The starting design is an 85-residue minibinder that lays its second helix against ClpS, the ATP-dependent Clp protease adapter protein from Verrucomicrobiota.

Starting design: DEYLERRLAMDQDDLNDMYIYVFDNLKSARREDAERIMREWIRDFLRRKGLPQFTDDELMRLIRRLLPPGNFEPGNPFLRFLLNQ

ClpS target: MAVAQLTSPEVVKEESVEDKVKEAFDQLWGVIVWNDPINLMSYVVYVFQRVLKMSKQDATRHMLEVHNKGKSMVAKETKEKAELLVHQLQGFGLQATMEKT

Co-folded model of the target and the binder:
């Protein structure tokens, strides 16, 4: 049944479900928080838990990544959700941006 | 100033409770309001834990570190978000 059903120009159909799932994943936007010497580490953990709904463990890990590596990708979301998260993080005084992943 | 945080002996859950309390009890955008609320919370926390009180100068320095600068300027979107909670 799974006969090779390829047509040369329509090999685009081999952009199968597998490829579309991968594309959908690649269309997500990363929410990035950047190091900011003004904000206390424990405040950053609080904001991550409140805004991003992270566990304390995850929030601490991301905060340390921001501190040690200068930035951390703290979420991957649809464009609209990422925009909301960036706005909320900025509202709490953090340096946040988003980028296509 | 880092040692003041250690003397305070708050873990992250305590810090979260403090921030929630301060921001949930704001009545205005004035920074002095948030500072007053945070000061009273910290004094109560130390009393409940049986820890020595901080001097007024120590509290001021600690609060300056704990409460982010600039967040309470008029028209600050952060305060509008919090006050609309």
């Amino acid at each position: 049944m799974a006969v090779a059903q390829l047509t040369s120009p329509e090999v685009v159909k081999e952009e199968s479900v597998e490829d579309k799932v991968k594309e959908a994943f690649d269309q997500l936007w990363g929410v990035i928080v950047w190091n900011d010497p003004i904000n206390l580490m424990s405040y950053v953990v609080y904001v991550f838990q409140r805004v991003l709904k992270m566990s304390k463990q995850d929030a601490t890990r991301h905060m340390l990544e921001v501190h040690n590596k200068g930035k951390s990708m703290v979420a991957k979301e649809t464009k609209e959700k990422a925009e909301l998260l960036v706005h909320q993080l900025q509202g709490f005084g953090l340096q946040a941006t988003m980028e296509k992943t | 100033d880092e040692y003041l945080e250690r003397r305070l002996a708050m873990d992250q859950d305590d810090l979260n409770d403090m921030y929630i309390y301060v921001f949930d009890n704001l009545k205005s955008a004035r920074r002095e309001d948030a500072e007053r609320i945070m000061r009273e919370w910290i004094r109560d926390f130390l009393r409940r834990k049986g820890l020595p009180q901080f001097t007024d100068d120590e509290l001021m320095r600690l609060i300056r570190r704990l409460l982010p600068p600039g967040n309470f300027e008029p028209g600050n979107p952060f305060l509008r978000f919090l006050l609309n909670q």

Along that binder helix, Gln12 hydrogen-bonds to the backbone of target Ser42, Asp13 forms a salt bridge with target Lys56, and Asn16 hydrogen-bonds to target Gln49. Binder Asn16, Tyr19 and Phe23 gather around target Tyr46. Farther along the binder, Pro68 meets target Tyr43, Pro69 meets target Ile38, and Phe78 rests against target Gly91 and Phe92.

All structures and outcomes here are computed, so every binding effect is a prediction rather than a measurement. Each swap changes the binder and is judged against the baseline, the best design so far.

Is there any binding benefit from Tyr19→Leu?

Prediction: None, it is a liability. Tyr19, on the second helix, lies against the rings of target Tyr43 and Tyr46. With leucine there, the binder cannot be placed reliably. A shorter, nonaromatic side chain probably spans the two rings less well.

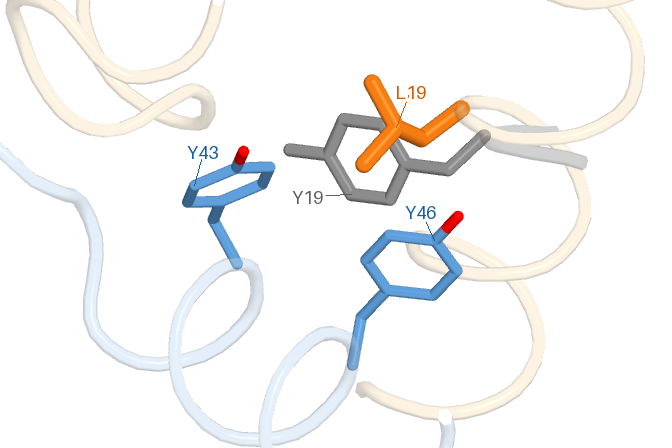
Tyr19→Leu is overlaid on the earlier pose, with the old side chain gray, the new one orange, and target Tyr43 and Tyr46 blue. Each close-up shows one of several predicted models, with close polar atoms joined by dashes; some don't hold up in repeat predictions, and the text doesn't count them.

Would trading the baseline for the Leu15→Asn design improve binding?

Prediction: No, it is a setback. Leu15 only grazes target Ser42, yet the asparagine design has no dependable binding position. So slight a contact explains little, and asparagine's poorer fit to a helix may matter more.

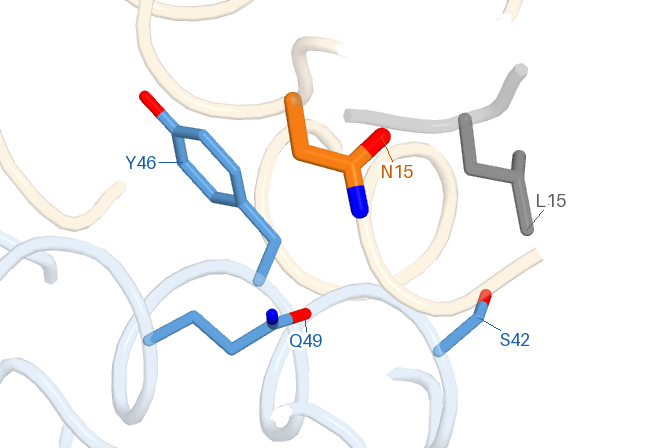
Leu15→Asn is overlaid on the earlier pose beside target Ser42, Tyr46 and Gln49.

If the Asn71→Val design were made, would it lose its grip on ClpS?

Prediction: No, its modelled grip tightens greatly. Asn71, in a binder loop, only brushes target Tyr43, Phe92 and Gly93, whereas valine settles against that Phe92. A compact hydrophobic group likely suits the aromatic surface better than a polar amide does. This design becomes the baseline.

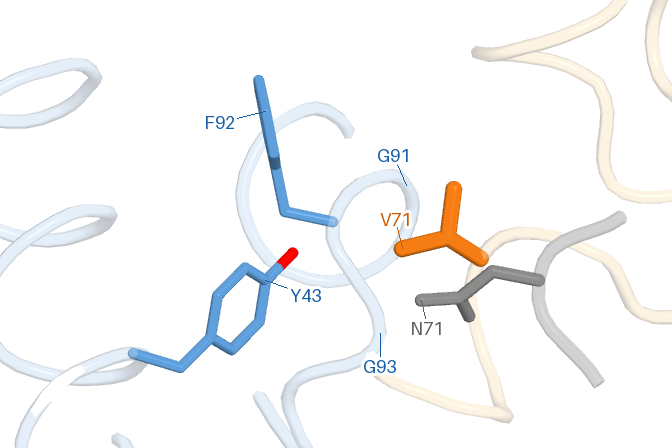
Asn71→Val is shown with target Tyr43, Gly91, Phe92 and Gly93.

Claim: the Asp13→Gln + Asn16→Trp design and the baseline bind about equally. True or false?

Prediction: False, it is expected to bind far worse. Glutamine lacks the charge that pairs Asp13 with target Lys56, and tryptophan puts a bulky ring where Asn16 fits against target Tyr46 and bonds to target Gln49. No trustworthy pose emerges, and either swap could be responsible.

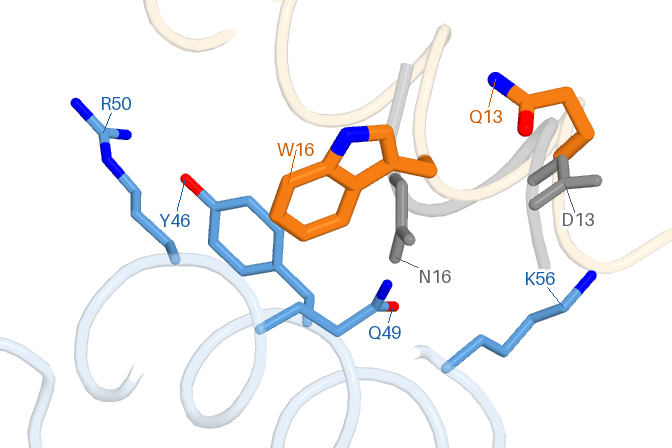
Asp13→Gln + Asn16→Trp is overlaid on the earlier pose near target Tyr46, Gln49, Arg50 and Lys56.

Does the Asp13→Glu + Val71→Tyr design gain or lose affinity?

Prediction: It loses predicted affinity. Glu13 keeps the salt bridge to target Lys56, and Tyr71 touches target Gly91 as well as Phe92, so the contacts do not explain the loss. Glutamate's extra flexibility or tyrosine's bulk may carry a cost.

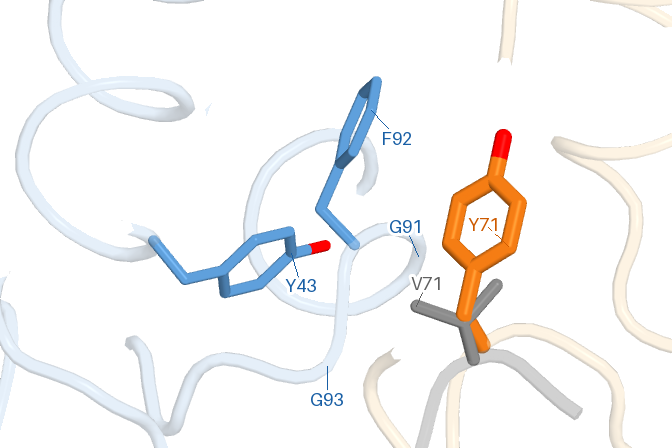
Val71→Tyr is shown with target Tyr43, Gly91, Phe92 and Gly93.

Does binding benefit from Asn16→Asp + Asn76→Arg?

Prediction: No, the pair is a serious liability. In the baseline, Asn16 hydrogen-bonds to target Gln49, and loop residue Asn76 to the backbone of target Gly91. With both amides replaced by charged groups, the binder's placement becomes uncertain. These sites may prefer small neutral partners, though the two effects cannot be separated.

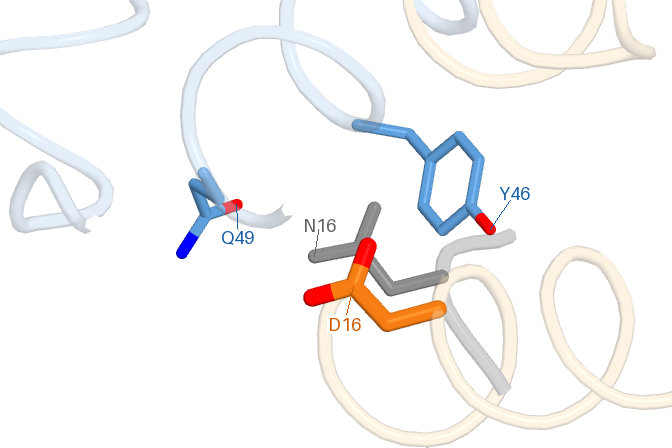
Asn16→Asp is overlaid on the earlier pose beside target Tyr46 and Gln49.

Would the Asp24→Leu design be an improvement on the baseline?

Prediction: No, it is a large setback. Asp24, on the second helix, forms a salt bridge with target Arg50. Leucine cannot make that pairing, and the design finds no convincing pose. This single swap suggests that a negative charge near the arginine is valuable.

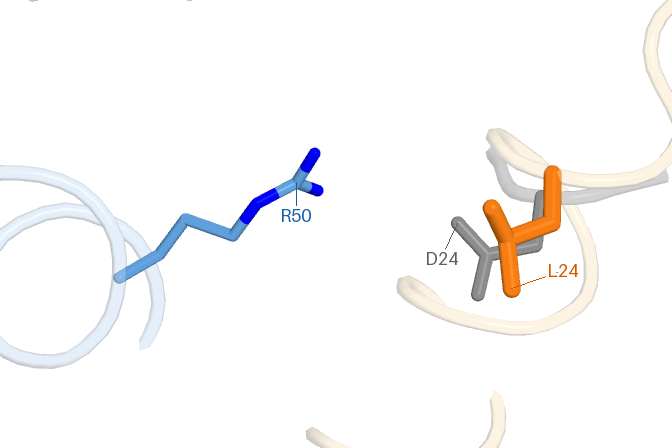
Asp24→Leu is shown with target Arg50.

Would Tyr19→Trp + Pro68→Ile loosen the binder's hold?

Prediction: Yes, its modelled hold loosens sharply. Tyr19 and Pro68 both lean on target Tyr43, and Tyr19 also reaches target Tyr46. The new arrangement is too uncertain to read. Tryptophan may crowd the site, or the loop may miss proline's rigidity.

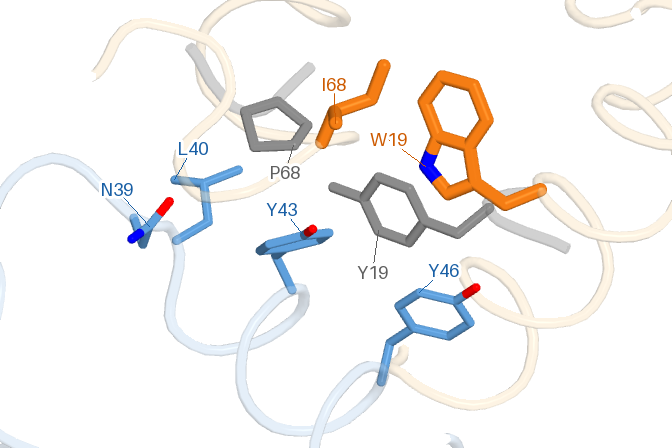
Tyr19→Trp + Pro68→Ile is overlaid on the earlier pose near target Asn39, Leu40, Tyr43 and Tyr46.

Claim: Ala29→Gly + Met38→Ala leaves binding about the same. True or false?

Prediction: False, the design is expected to bind far better. Position 29 lies in a binder loop and position 38 in the third helix, and neither keeps a lasting contact with ClpS before or after. The contacts offer no explanation, though a change in how the binder folds is possible. Both swaps enter the baseline.

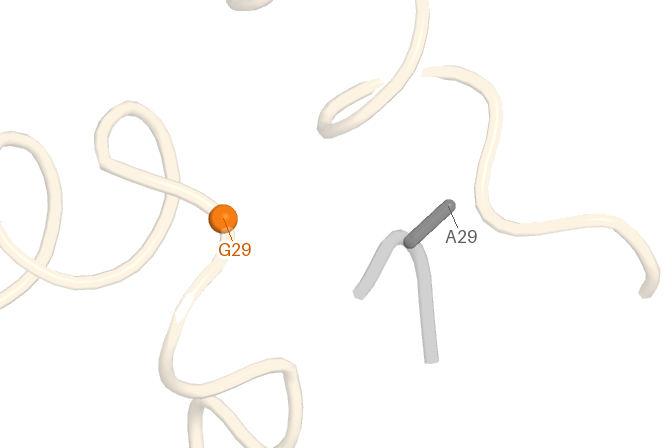
Ala29→Gly is shown with the old binder overlaid on the new pose and no target residue close enough to draw.

Is affinity gained or lost with Leu15→Phe?

Prediction: Computed affinity is lost. Phenylalanine presses against target Ser42, which leucine only skims, and binder Pro77 picks up a contact with target His87. The added contacts do not account for the decline, although a small polar serine probably has little to offer a large ring.

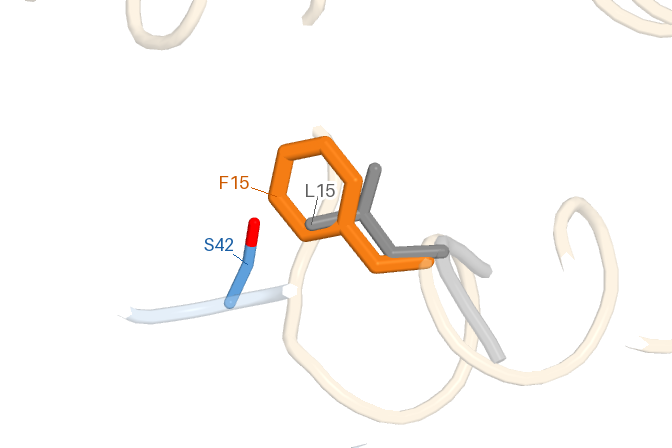
Leu15→Phe is shown with target Ser42.

Is anything gained from Phe81→Asp?

Prediction: Nothing, it is a major liability. In the baseline, Phe81 on the fifth helix covers target Gln88, Gly91 and Phe92. Aspartate makes no lasting contact there, and a new one between binder Leu15 and target Ser42 does not compensate. This patch seems to need a broad nonpolar partner.

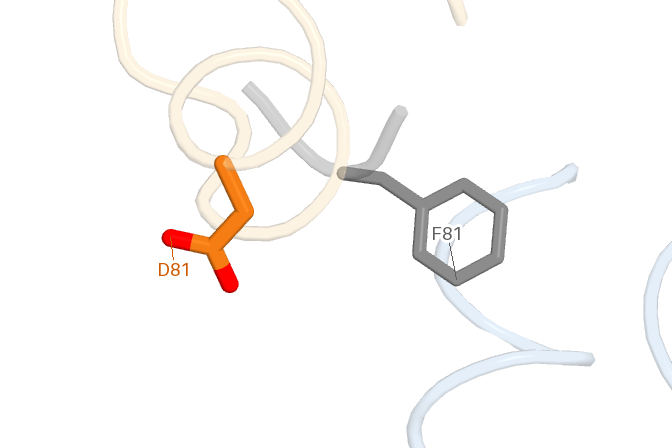
Phe81→Asp is shown with the old binder overlaid on the new pose and no target residue near enough to draw.

Would replacing the baseline with the Ile20→Asp design improve binding?

Prediction: No, it is a lateral change. Ile20, on the second helix, hardly reaches target Tyr46. Aspartate rests against that tyrosine, hydrogen-bonds to it and forms a salt bridge with target Arg50. The cost of stripping water from the charge may offset these gains. The baseline stays as it is.

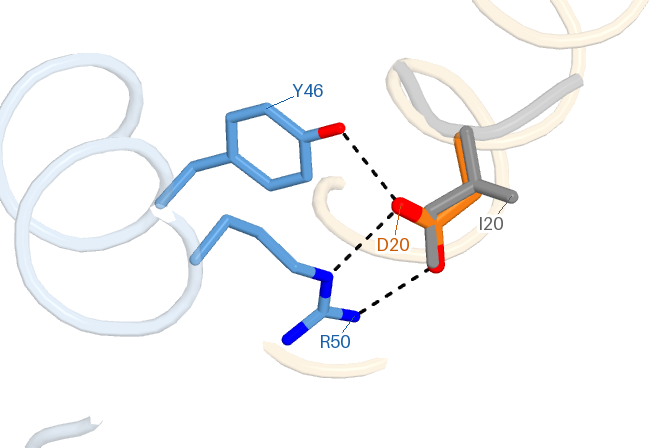
Ile20→Asp is shown with target Tyr46 and Arg50.

If the Asp13→Leu + Leu15→Ala design were made, would it lose grip?

Prediction: Yes, its expected grip is much weaker. Leucine removes the charge facing target Lys56, alanine shortens the side chain beside target Ser42, and the binder no longer settles into a clear position. The missing salt bridge is a plausible cause, but neither swap is tested alone.

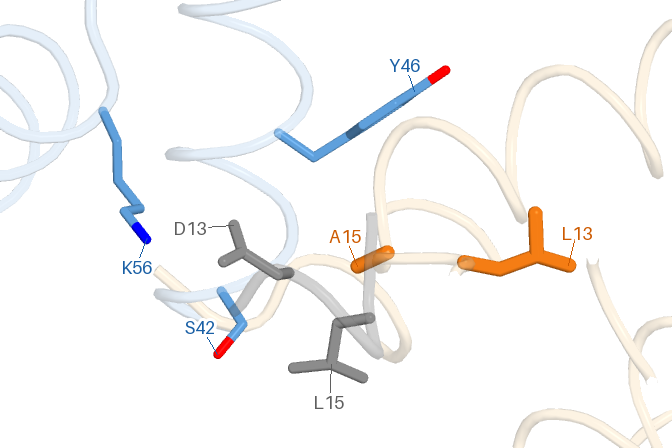
Asp13→Leu + Leu15→Ala is overlaid on the earlier pose near target Ser42, Tyr46 and Lys56.

Claim: the Phe81→His + Gln85→Ser design binds about as well as the baseline. True or false?

Prediction: False, its computed binding is far worse. His81 touches target His87 instead of the target patch of Gln88, Gly91 and Phe92. At the binder's tail, Ser85 loses the hydrogen bond that glutamine makes to target Gln88. Either loss could matter, though the first echoes the result with aspartate at position 81.

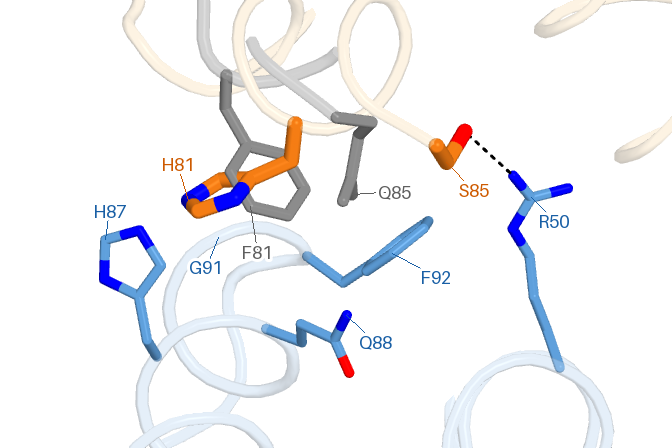
Phe81→His + Gln85→Ser is shown with target Arg50, His87, Gln88, Gly91 and Phe92.

Does the Ile20→Asp + Gly29→Ala design gain or lose affinity?

Prediction: It gains predicted affinity. Asp20 again turns a faint touch into bonds with target Tyr46 and Arg50. Position 29 still has no stable contact with ClpS, and binder Phe23 loses its contact with target Tyr43. Since Ile20→Asp alone is neutral, restoring alanine appears to tip the balance, at least alongside Asp20, perhaps by steadying the loop. This design becomes the baseline.

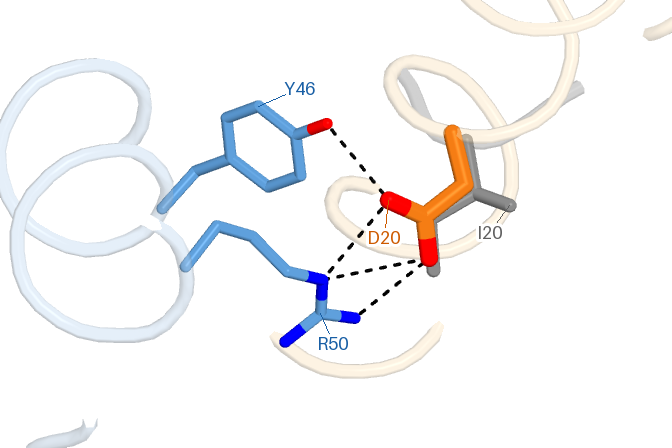
Ile20→Asp is shown beside target Tyr46 and Arg50.

Is there any binding benefit from Tyr19→Leu + Pro69→Leu?

Prediction: None, the pair is a severe liability. Leu19 still meets target Tyr43 and Tyr46, but Leu69 gives up proline's contact with target Ile38, and the binder shifts. Its Glu5 now reaches target Leu40 and Met41, and its Leu15 meets target Ser42, while Val71 leaves target Phe92 and Asn76 loses its bond to target Gly91. Tyr19→Leu is already unfavorable alone in the starting design, so the proline swap cannot be assigned all the blame.

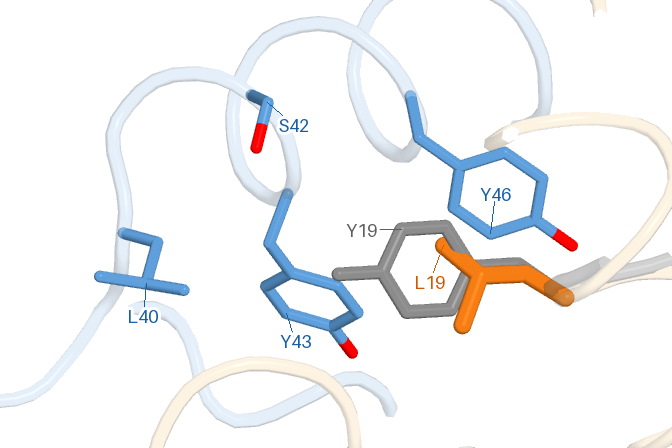
Tyr19→Leu is shown with target Leu40, Ser42, Tyr43 and Tyr46.

The best design overall carries Ile20→Asp + Met38→Ala + Asn71→Val, with position 29 back at its original alanine. It is predicted to bind far better than the start, and its interface is modelled with confidence.

Best design: DEYLERRLAMDQDDLNDMYDYVFDNLKSARREDAERIAREWIRDFLRRKGLPQFTDDELMRLIRRLLPPGVFEPGNPFLRFLLNQ

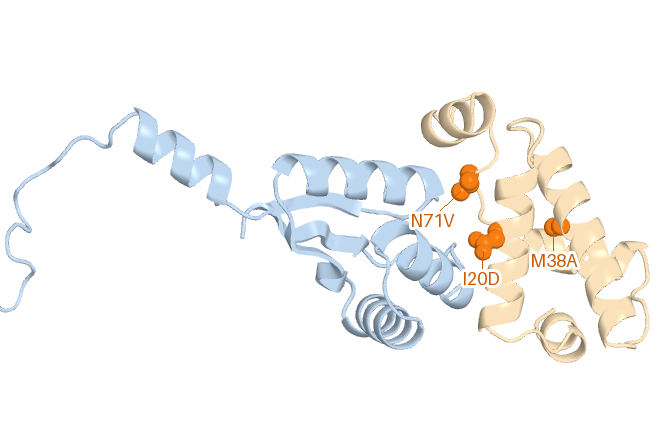
The whole final complex shows the target in pale blue and the binder in pale orange, with side chains that differ from the start as orange spheres.

The predictions favor a binder that covers the aromatic residues of ClpS and pairs with the positive charges beside them. On the binder's second helix, that means Tyr19 and Phe23 against target Tyr46, with the neutral amides Gln12 and Asn16 supplying hydrogen bonds. Asp13 faces target Lys56 and Asp24 faces target Arg50, while Asp20 adds bonds but shows a benefit only together with Ala29.

Elsewhere on the binder, they favor prolines at 68 and 69 against target Tyr43 and Ile38, a compact hydrophobic residue at 71 against target Phe92, Asn76 at the backbone of target Gly91, and phenylalanines at 78 and 81. Ala38 accompanies a large gain without a steady target contact. Support is most direct for binder positions 19, 24, 71 and 81, where single swaps change the outcome.

The predictions disfavor removing the binder's salt-bridging acids, putting polar side chains at 81, or replacing Tyr19 or even the lightly engaged Leu15. They also caution against adding bulk just to make contact, since a design that touches more of ClpS is not always expected to bind it better.